# A nanobody against an SMI1-KNR4 protein

The surface this nanobody covers on the Thermoactinomycetaceae SMI1-KNR4 cell-wall protein mixes acidic side chains with aromatic and aliphatic ones, spread over loops, strands and helices. All structures and binding outcomes here are computed, and none has been measured.

Target sequence: MSQEKILSMIQQYGNNRSFTGPVDDSRIKQIENMLEVTLPDDYKWFVRNFGHGGIAGVEILGIAKTEIPTCVKSTQTYREEGLPHSLVVIENCDEWVYCLDTSKLVNGECPVIDWDFLGNAGIQTYKNFYEFLSDRFSDAVENLYDDETNGSYDYL

Starting nanobody: QVQLQESGGGLVQPGGSLRLSCAASGFTIGYSSLSWVRQAPGEGREWVSSIRGRRGRKYYADSVKGRFTIARDNVKNTLYLLMDSLKSDDTAVYYCARANLKELTVSWGQGTQVTVSS

The two are predicted to dock like this:
Amino acid sequence: MSQEKILSMIQQYGNNRSFTGPVDDSRIKQIENMLEVTLPDDYKWFVRNFGHGGIAGVEILGIAKTEIPTCVKSTQTYREEGLPHSLVVIENCDEWVYCLDTSKLVNGECPVIDWDFLGNAGIQTYKNFYEFLSDRFSDAVENLYDDETNGSYDYL
Amino acid sequence: QVQLQESGGGLVQPGGSLRLSCAASGFTIGYSSLSWVRQAPGEGREWVSSIRGRRGRKYYADSVKGRFTIARDNVKNTLYLLMDSLKSDDTAVYYCARANLKELTVSWGQGTQVTVSS
């Protein structure tokens, strides 16, 4: 169900440059070994089939053409800055990051939450990666067509 | 050079209202994410509200949801916090802040005092 929605959006808005492409399960195990976490099944599905990338300006970290997986490099960087060990960075939004919360992994599923240097975690919480990705892609696509409110915000 | 300057604080009675302003320079507010953070005497900093990205999605701490409104004016490059139904627990120094995870820094304003007292 959720895979079908994601695939439909990728087919409609993506192209052959949107993603780095499929990867072997050994590369996905590399993420888990290097970060010392267990990944949820829905994120593994995405990385296995697409590697790294997205649509409409959304860039999901995973496994690109580099030796070190992009989600590993980003996660290790922010661990040095106080990121909890169980969080895995999957999108960098410049002022915050979205993370898998692997401390809450249940039946191959875990939440996606945000984190930033202000000490905030979980301001935005998604039930799982599929719901996160569906919302992120949908929101990004809407930004391609409707921008009137950002430039003309009124006072209260 | 990023600069943030807050204003609009003061003394108000419980149930009163205030509007805080944060004048920004050195970056375009309409494409950025900005936050209001407060610090009460003897306590750590507490996140209050954020406005994120070009669409300006708005987020609030549970303690202020329904009472506070974050907004921005892209022409004046200014962030606002409209505070209604103020309580004594809202007494704090209020800061406007911008995180930059690429540079691993946070830009802070000087803060503005809000005091809710009868």
């Amino acid at each position: 169900m959720s895979q079908e929605k994601i695939l439909s959006m990728i087919q409609q808005y993506g192209n052959n440059r949107s993603f780095t492409g499929p990867v072997d399960d050994s590369r996905i195990k590399q993420i888990e070994n290097m970060l010392e976490v267990t990944l949820p099944d829905d994120y593994k599905w995405f990385v296995r089939n697409f590697g790294h990338g997205g649509i409409a300006g959304v860039e999901i970290l995973g496994i690109a053409k580099t030796e070190i997986p992009t989600c590993v490099k980003s996660t290790q960087t922010y661990r040095e800055e106080g990121l909890p060990h169980s969080l895995v960075v999957i999108e960098n939004c410049d002022e915050w990051v979205y993370c898998l919360d692997t401390s809450k992994l249940v039946n191959g599923e875990c939440p996606v939450i945000d984190w930033d240097f202000l000490g905030n975690a979980g301001i935005q919480t998604y039930k799982n990666f599929y719901e996160f990705l569906s919302d992120r892609f949908s929101d990004a696509v809407e930004n391609l067509y409707d921008d009137e409110t950002n430039g003309s915000y009124d006072y209260l | 050079q990023v600069q943030l300057q807050e204003s609009g604080g003061g003394l108000v009675q419980p149930g009163g209202s205030l509007r805080l302003s944060c004048a920004a320079s050195g970056f375009t507010i309409g494409y950025s994410s900005l936050s209001w953070v407060r610090q009460a005497p003897g306590e750590g900093r507490e996140w209050v509200s954020s406005i994120r990205g070009r669409r300006g999605r708005k987020y609030y701490a549970d303690s202020v949801k329904g009472r506070f409104t974050i907004a921005r004016d892209n022409v004046k490059n200014t962030l606002y916090l409209l505070m209604d139904s103020l309580k004594s627990d809202d007494t704090a120094v209020y800061y406007c802040a911008r995180a930059n995870l690429k540079e691993l820094t946070v830009s802070w304003g000087q803060g503005t005092q809000v005091t809710v007292s009868s």

Numbering runs sequentially along each chain, not by an antibody scheme. Initially, the binder's CDR3 lies against target Tyr78, Trp96, Phe117 and Leu118, while its CDR2 arginines pair with target carboxylates. Each candidate is made from, and compared with, the incumbent, the best design so far.

## Serine 32 to histidine, leucine 101 to lysine

How does binding shift with these substitutions? It shifts downward in the prediction. Binder Ser32 only grazes target Glu95, but Leu101 nestles among target Tyr78, Trp96, Val97 and Phe117. Burying a charge there may be costly, though the candidate cannot be placed reliably and neither substitution is isolated.

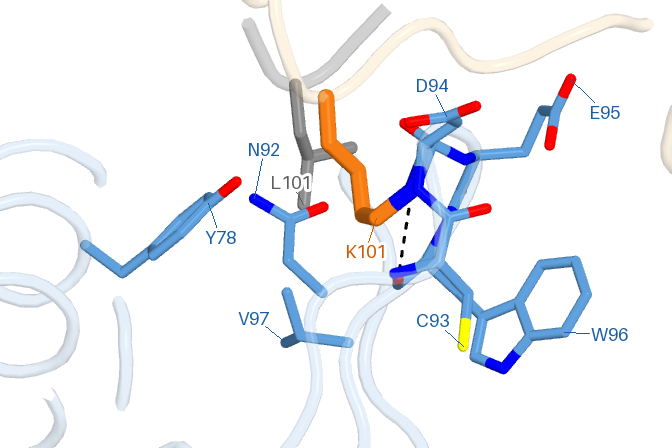
Leucine 101 to lysine near target Tyr78, Trp96 and Val97, with the old side chain gray, the new one orange and target residues blue. Here and below, any dashes link polar atoms that lie close in one sampled model; the text goes by what most predictions agree on, which may be fewer bonds.

## Leucine 101 to methionine

Is methionine a help, a hindrance or neither? A large predicted help, and this candidate becomes the incumbent. Met101 keeps leucine's contacts, including a backbone hydrogen bond with target Asp94. It adds packing against target Asp94, Trp115 and Asp116, and its backbone bonds to target Tyr78. A longer, unbranched, nonpolar chain probably fits this pocket better.

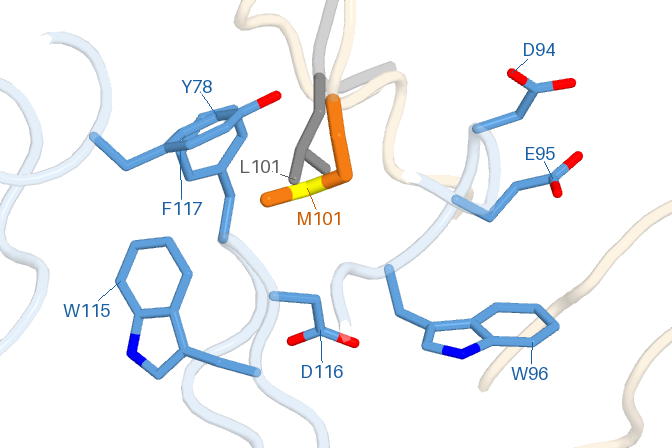
Leucine 101 to methionine among target Tyr78, Trp96, Trp115 and Phe117.

## Arginine 54 to tyrosine, methionine 101 to histidine

Does this pair cost any binding? Yes, much predicted binding is lost. Binder Arg54 only brushes target Asn143 and Asp147, whereas Met101 fills the pocket. A rigid, polar ring may fit there poorly, but no dependable structure emerges to confirm it.

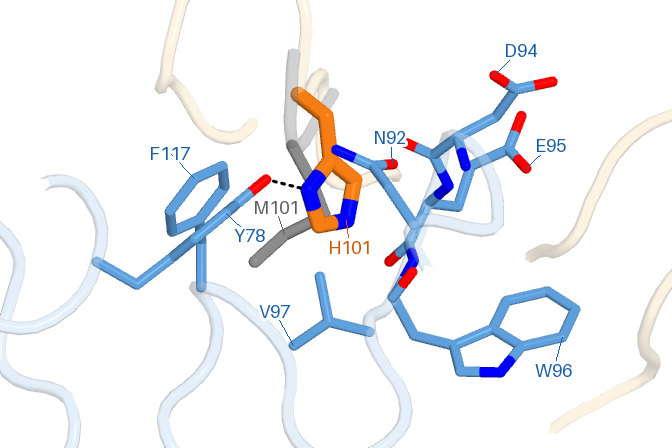
Methionine 101 to histidine beside target Tyr78, Trp96 and Phe117.

## Serine 50 to arginine

What does this substitution do to binding? It leaves predicted binding about unchanged, so serine stays. Ser50 skims target Asn120 and Ile123, while arginine forms a salt bridge with target Asp116. Packing lost elsewhere against target Ile123 and Gln124 may offset the gain.

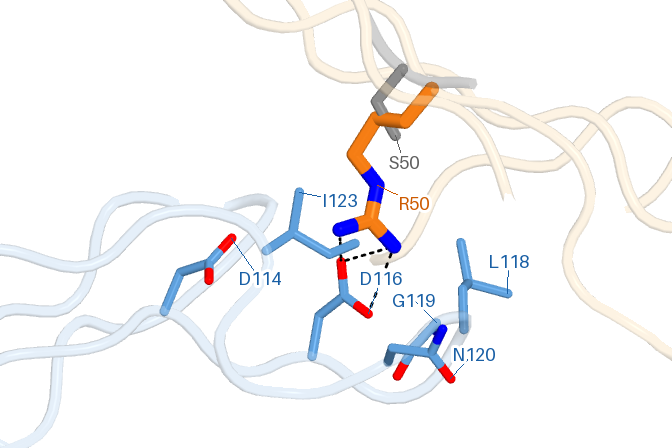
Serine 50 to arginine near target Asp116, Asn120 and Ile123.

## Arginine 57 to lysine, leucine 104 to aspartate

Which way does binding move, if at all? Downward, as modelled. Lys57 loses arginine's salt bridge with target Asp135. Binder Leu104 rests on target Thr77, Tyr78 and Phe117; aspartate keeps only the last and brings negative charge near target Glu81. Repulsion is plausible, but the substitutions are not separated.

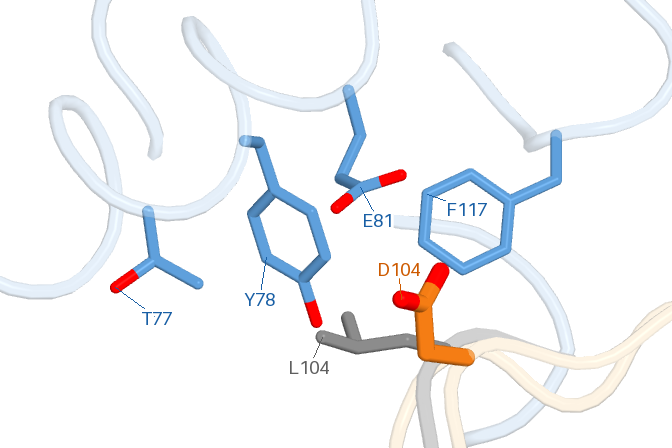
Leucine 104 to aspartate beside target Tyr78, Glu81 and Phe117.

## Tyrosine 31 to arginine, methionine 101 to leucine

Do these help or hinder? They are a large predicted hindrance. Neither residue at binder position 31 holds a steady contact. Leu101 gives up packing against target Val97, Trp115 and Asp116, consistent with methionine's earlier advantage.

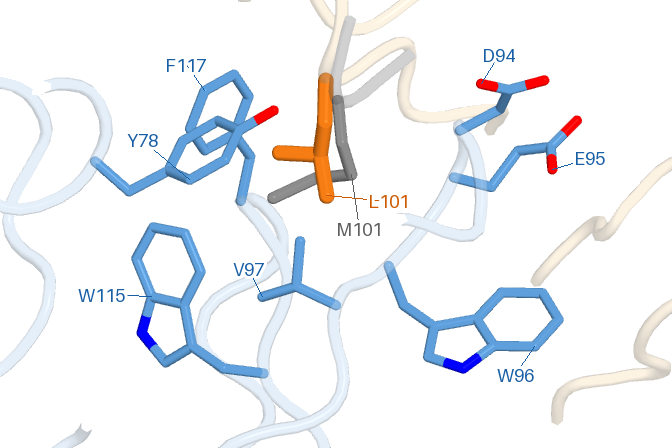
Methionine 101 to leucine among target Tyr78, Val97 and Trp115.

## Arginine 57 to proline

Is there a price for proline? No, predicted binding roughly holds, and the incumbent stays. The salt bridge with target Asp135 disappears, while binder Arg52 gains one with target Asp116. The original bridge seems dispensable, or at least replaceable.

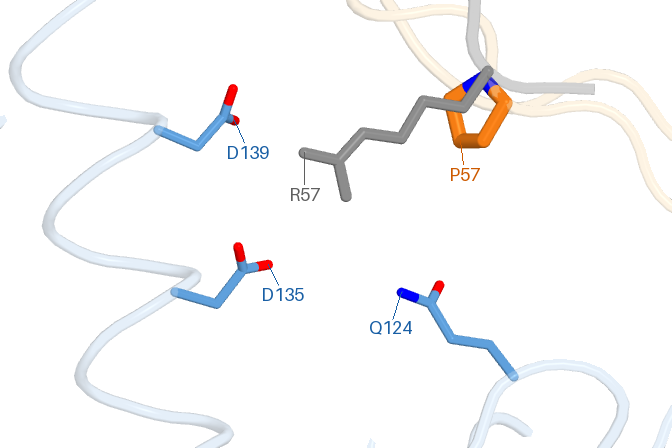
Arginine 57 to proline near target Gln124, Asp135 and Asp139.

## Tyrosine 31 to serine, methionine 101 to leucine

What effect does this pair have? It impairs predicted binding. Binder position 31 again has no steady partner. This time Leu101 retains most pocket contacts, though packing against target Asp94, Asn92 and Thr77 is lost across CDR3. Leucine may reach similar neighbours yet fit less snugly.

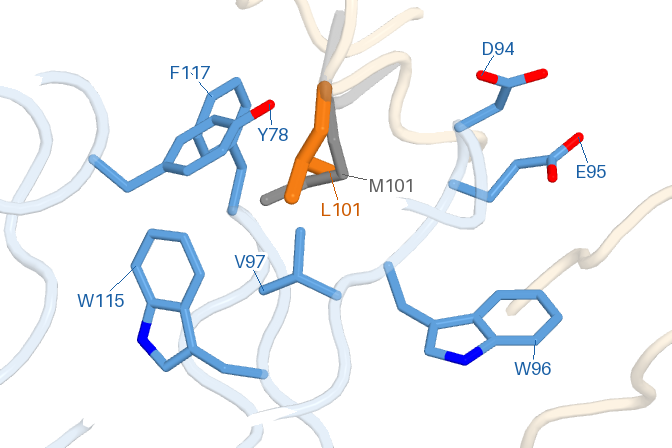
Methionine 101 to leucine beside target Asp94, Trp96 and Phe117.

## Alanine 99 to histidine

How does binding respond? It drops sharply in the prediction. Binder Ala99 lightly touches target Asp94, Glu95 and Leu118, and the histidine candidate finds no convincing placement. There may be room here only for a small side chain.

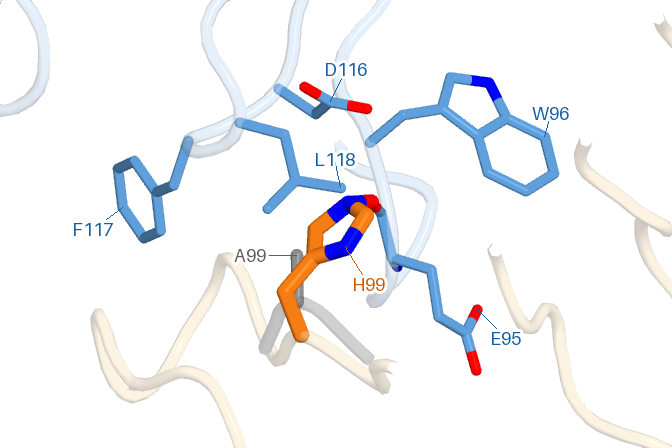
Alanine 99 to histidine near target Glu95, Phe117 and Leu118.

## Arginine 55 to histidine, methionine 101 to glutamate

What is the verdict on this pair? A major hindrance to modelled binding. It removes an arginine that bridges to target Asp139 and Glu142, and offers a carboxylate to a pocket bordered by acids. Either could hurt, and the new contacts are too uncertain to read.

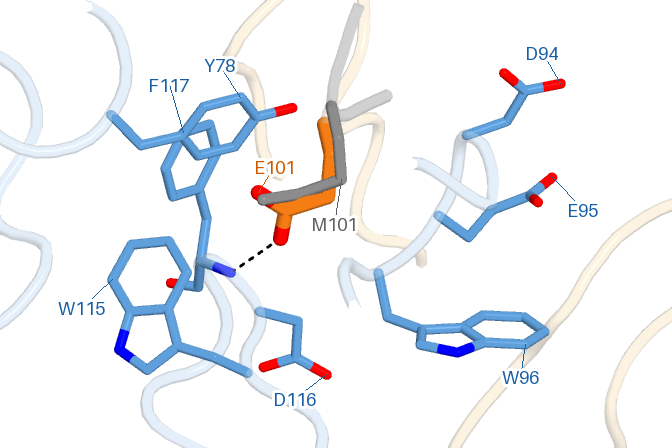
Methionine 101 to glutamate among target Asp94, Glu95, Trp96 and Asp116.

## Serine 33 to glycine, arginine 52 to tyrosine

Do these substitutions cost anything? No, the candidate gains predicted binding and becomes the incumbent. Gly33 trades serine's packing against target Glu95 and Trp96 for a backbone hydrogen bond to Glu95. Tyr52 replaces the salt bridge to target Asp114 with a hydrogen bond and lies against target Trp96, Ile123 and Gln124. A hydroxyl-bearing ring plausibly suits this mixed patch, but the credit belongs to the pair.

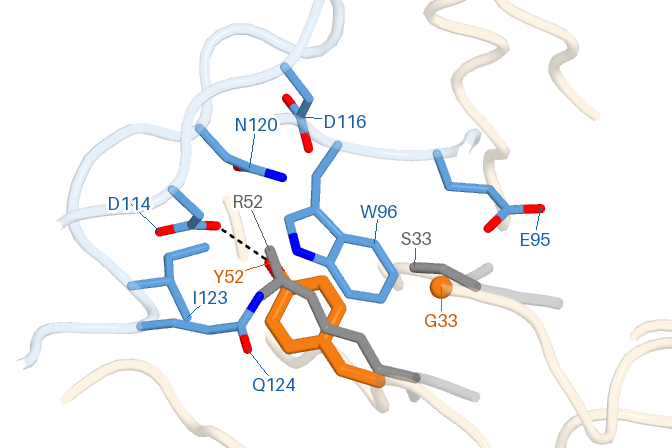
Arginine 52 to tyrosine and serine 33 to glycine near target Glu95, Trp96, Asp114 and Ile123.

## Arginine 98 to histidine

What does histidine do here? It greatly impairs predicted binding. His98 still touches target Glu95 but loses arginine's salt bridge, and binder Tyr52 loses its hydrogen bond to target Asp114. Histidine is probably too short and too seldom charged to stand in.

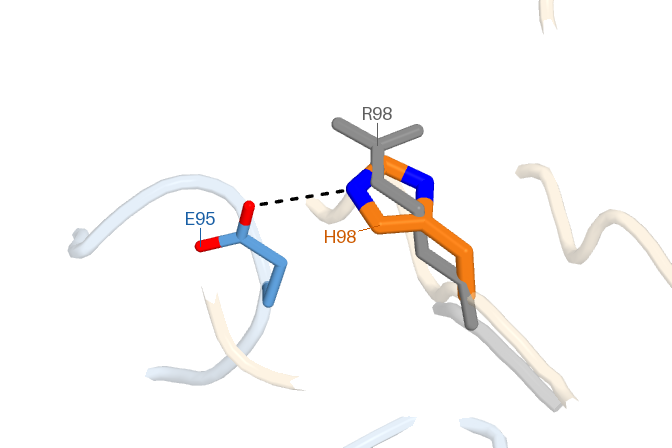
Arginine 98 to histidine beside target Glu95.

## Arginine 57 to tyrosine

Does binding shift with tyrosine? It is predicted to fall. Tyr57 gives up the bridge to target Asp135 and merely grazes target Asp139. Proline loses that bridge without penalty in the previous incumbent, so the contacts do not fully explain this result.

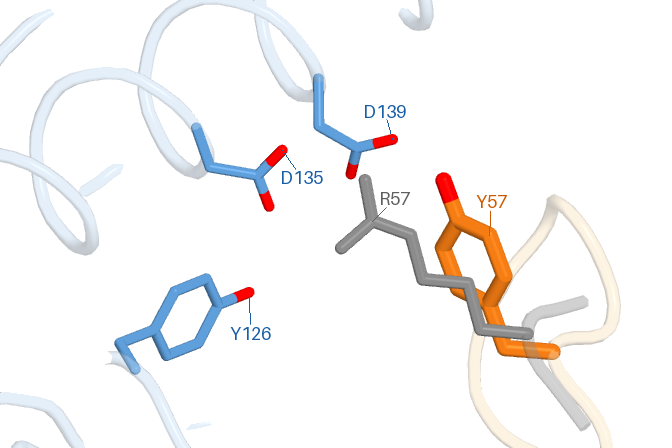
Arginine 57 to tyrosine near target Tyr126, Asp135 and Asp139.

## Serine 32 to phenylalanine, methionine 101 to tyrosine

Are these rings a help or a hindrance? A severe predicted hindrance, with no trustworthy bound structure. In the incumbent, Ser32 hydrogen-bonds to target Glu95 and Met101 occupies the pocket. Either ring could be too bulky.

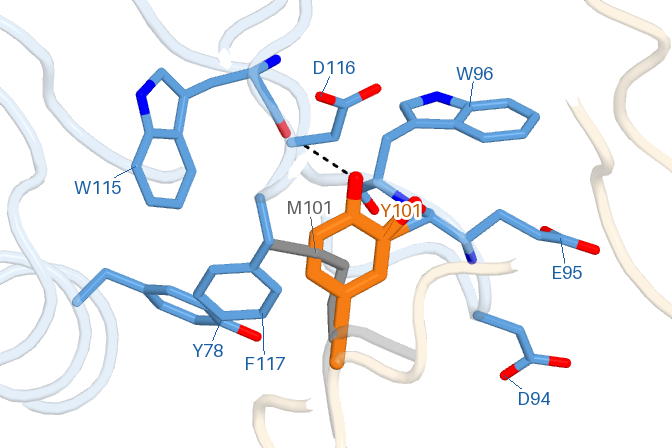
Methionine 101 to tyrosine among target Tyr78, Trp96 and Phe117.

## Alanine 99 to histidine, alongside Gly33 and Tyr52

Does this substitution cost binding in the present incumbent? Yes, the expected loss is large. Binder Ala99 sits close to target Glu95, Asp116, Phe117 and Leu118, and histidine again leaves the complex unresolved, supporting the idea of crowding.

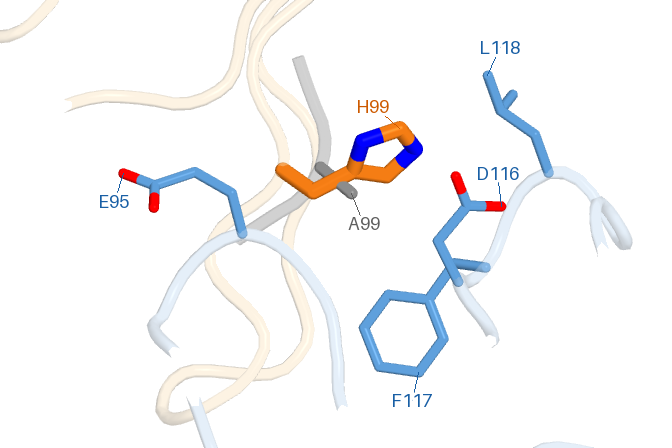
Alanine 99 to histidine beside target Glu95, Asp116, Phe117 and Leu118.

## Tyrosine 52 to arginine, valine 106 to phenylalanine

What does this pair do to binding? It weakens it in the model. Arg52 regains the salt bridge with target Asp114 but lacks tyrosine's packing against target Ile123 and Gln124. Phe106, like valine, meets target Phe117 and Leu118. The lost packing may matter, though the added bulk could too.

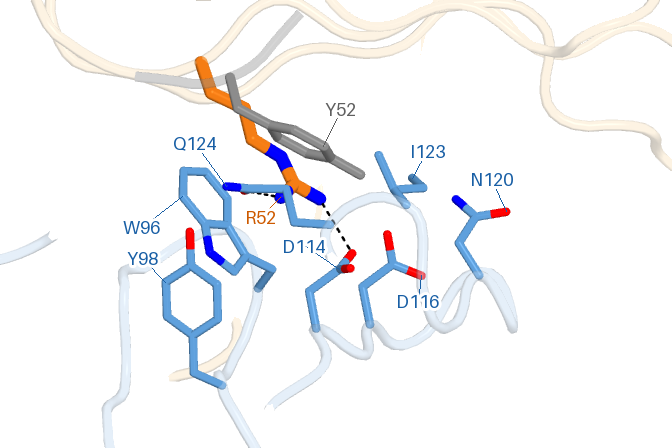
Tyrosine 52 to arginine near target Trp96, Asp114, Ile123 and Gln124.

## Glycine 30 to serine, tyrosine 31 to asparagine

Where does binding go with these substitutions? Upward in the prediction, and both are kept. Binder Tyr31 skims target Asp147, while Gly30 and both replacements lack steady contacts. Elsewhere, binder Arg72 gains a backbone hydrogen bond with target Asp154, and binder Arg54 loses its bridge to target Asp147. Direct contacts do not explain the gain; altered loop shape might.

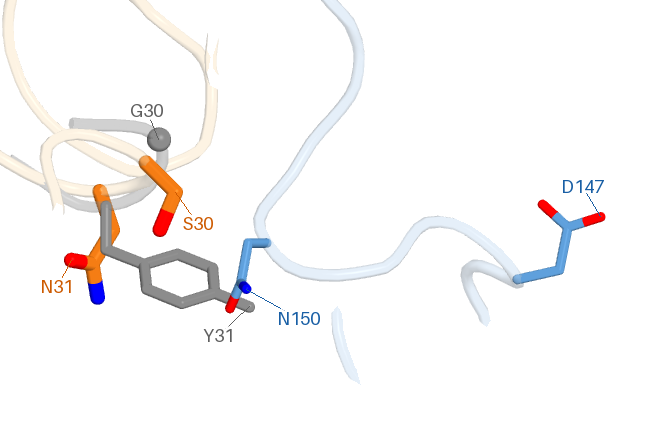
Glycine 30 to serine and tyrosine 31 to asparagine, with target Asp147 and Asn150.

## The resulting design

The best design overall carries Ser30, Asn31, Gly33, Tyr52 and Met101. Its interface is confidently modelled, and its predicted binding is far better than the start's.

Final nanobody: QVQLQESGGGLVQPGGSLRLSCAASGFTISNSGLSWVRQAPGEGREWVSSIYGRRGRKYYADSVKGRFTIARDNVKNTLYLLMDSLKSDDTAVYYCARANMKELTVSWGQGTQVTVSS

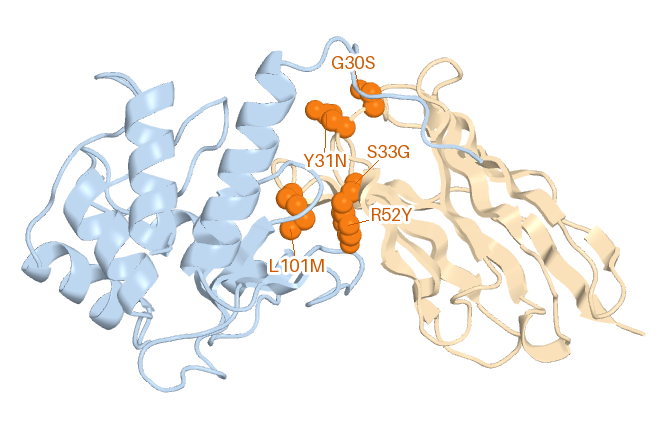
The final complex, with the target pale blue, the binder pale orange and side chains that differ from the start as orange spheres.

## What this target wants from a binder

The predictions favor a flexible, nonpolar methionine at binder position 101, in the pocket formed by target Tyr78, Trp96, Val97 and Phe117. They also favor arginine at 98 to pair with target Glu95, and a small residue at 99. Paired substitutions support binder Gly33 with Tyr52, and Ser30 with Asn31. Around this core, binder Leu104, Val106 and Trp108 cover the nonpolar patch at target Phe117 and Leu118, while binder Arg55 meets the acidic helix.

The predictions disfavor histidine at binder positions 98 and 99, and tyrosine at 57. Candidates with charges or rings at 101, or aspartate at 104, also fare worse, though each carries a second substitution. Even on this acidic surface, an added salt bridge need not improve predicted binding.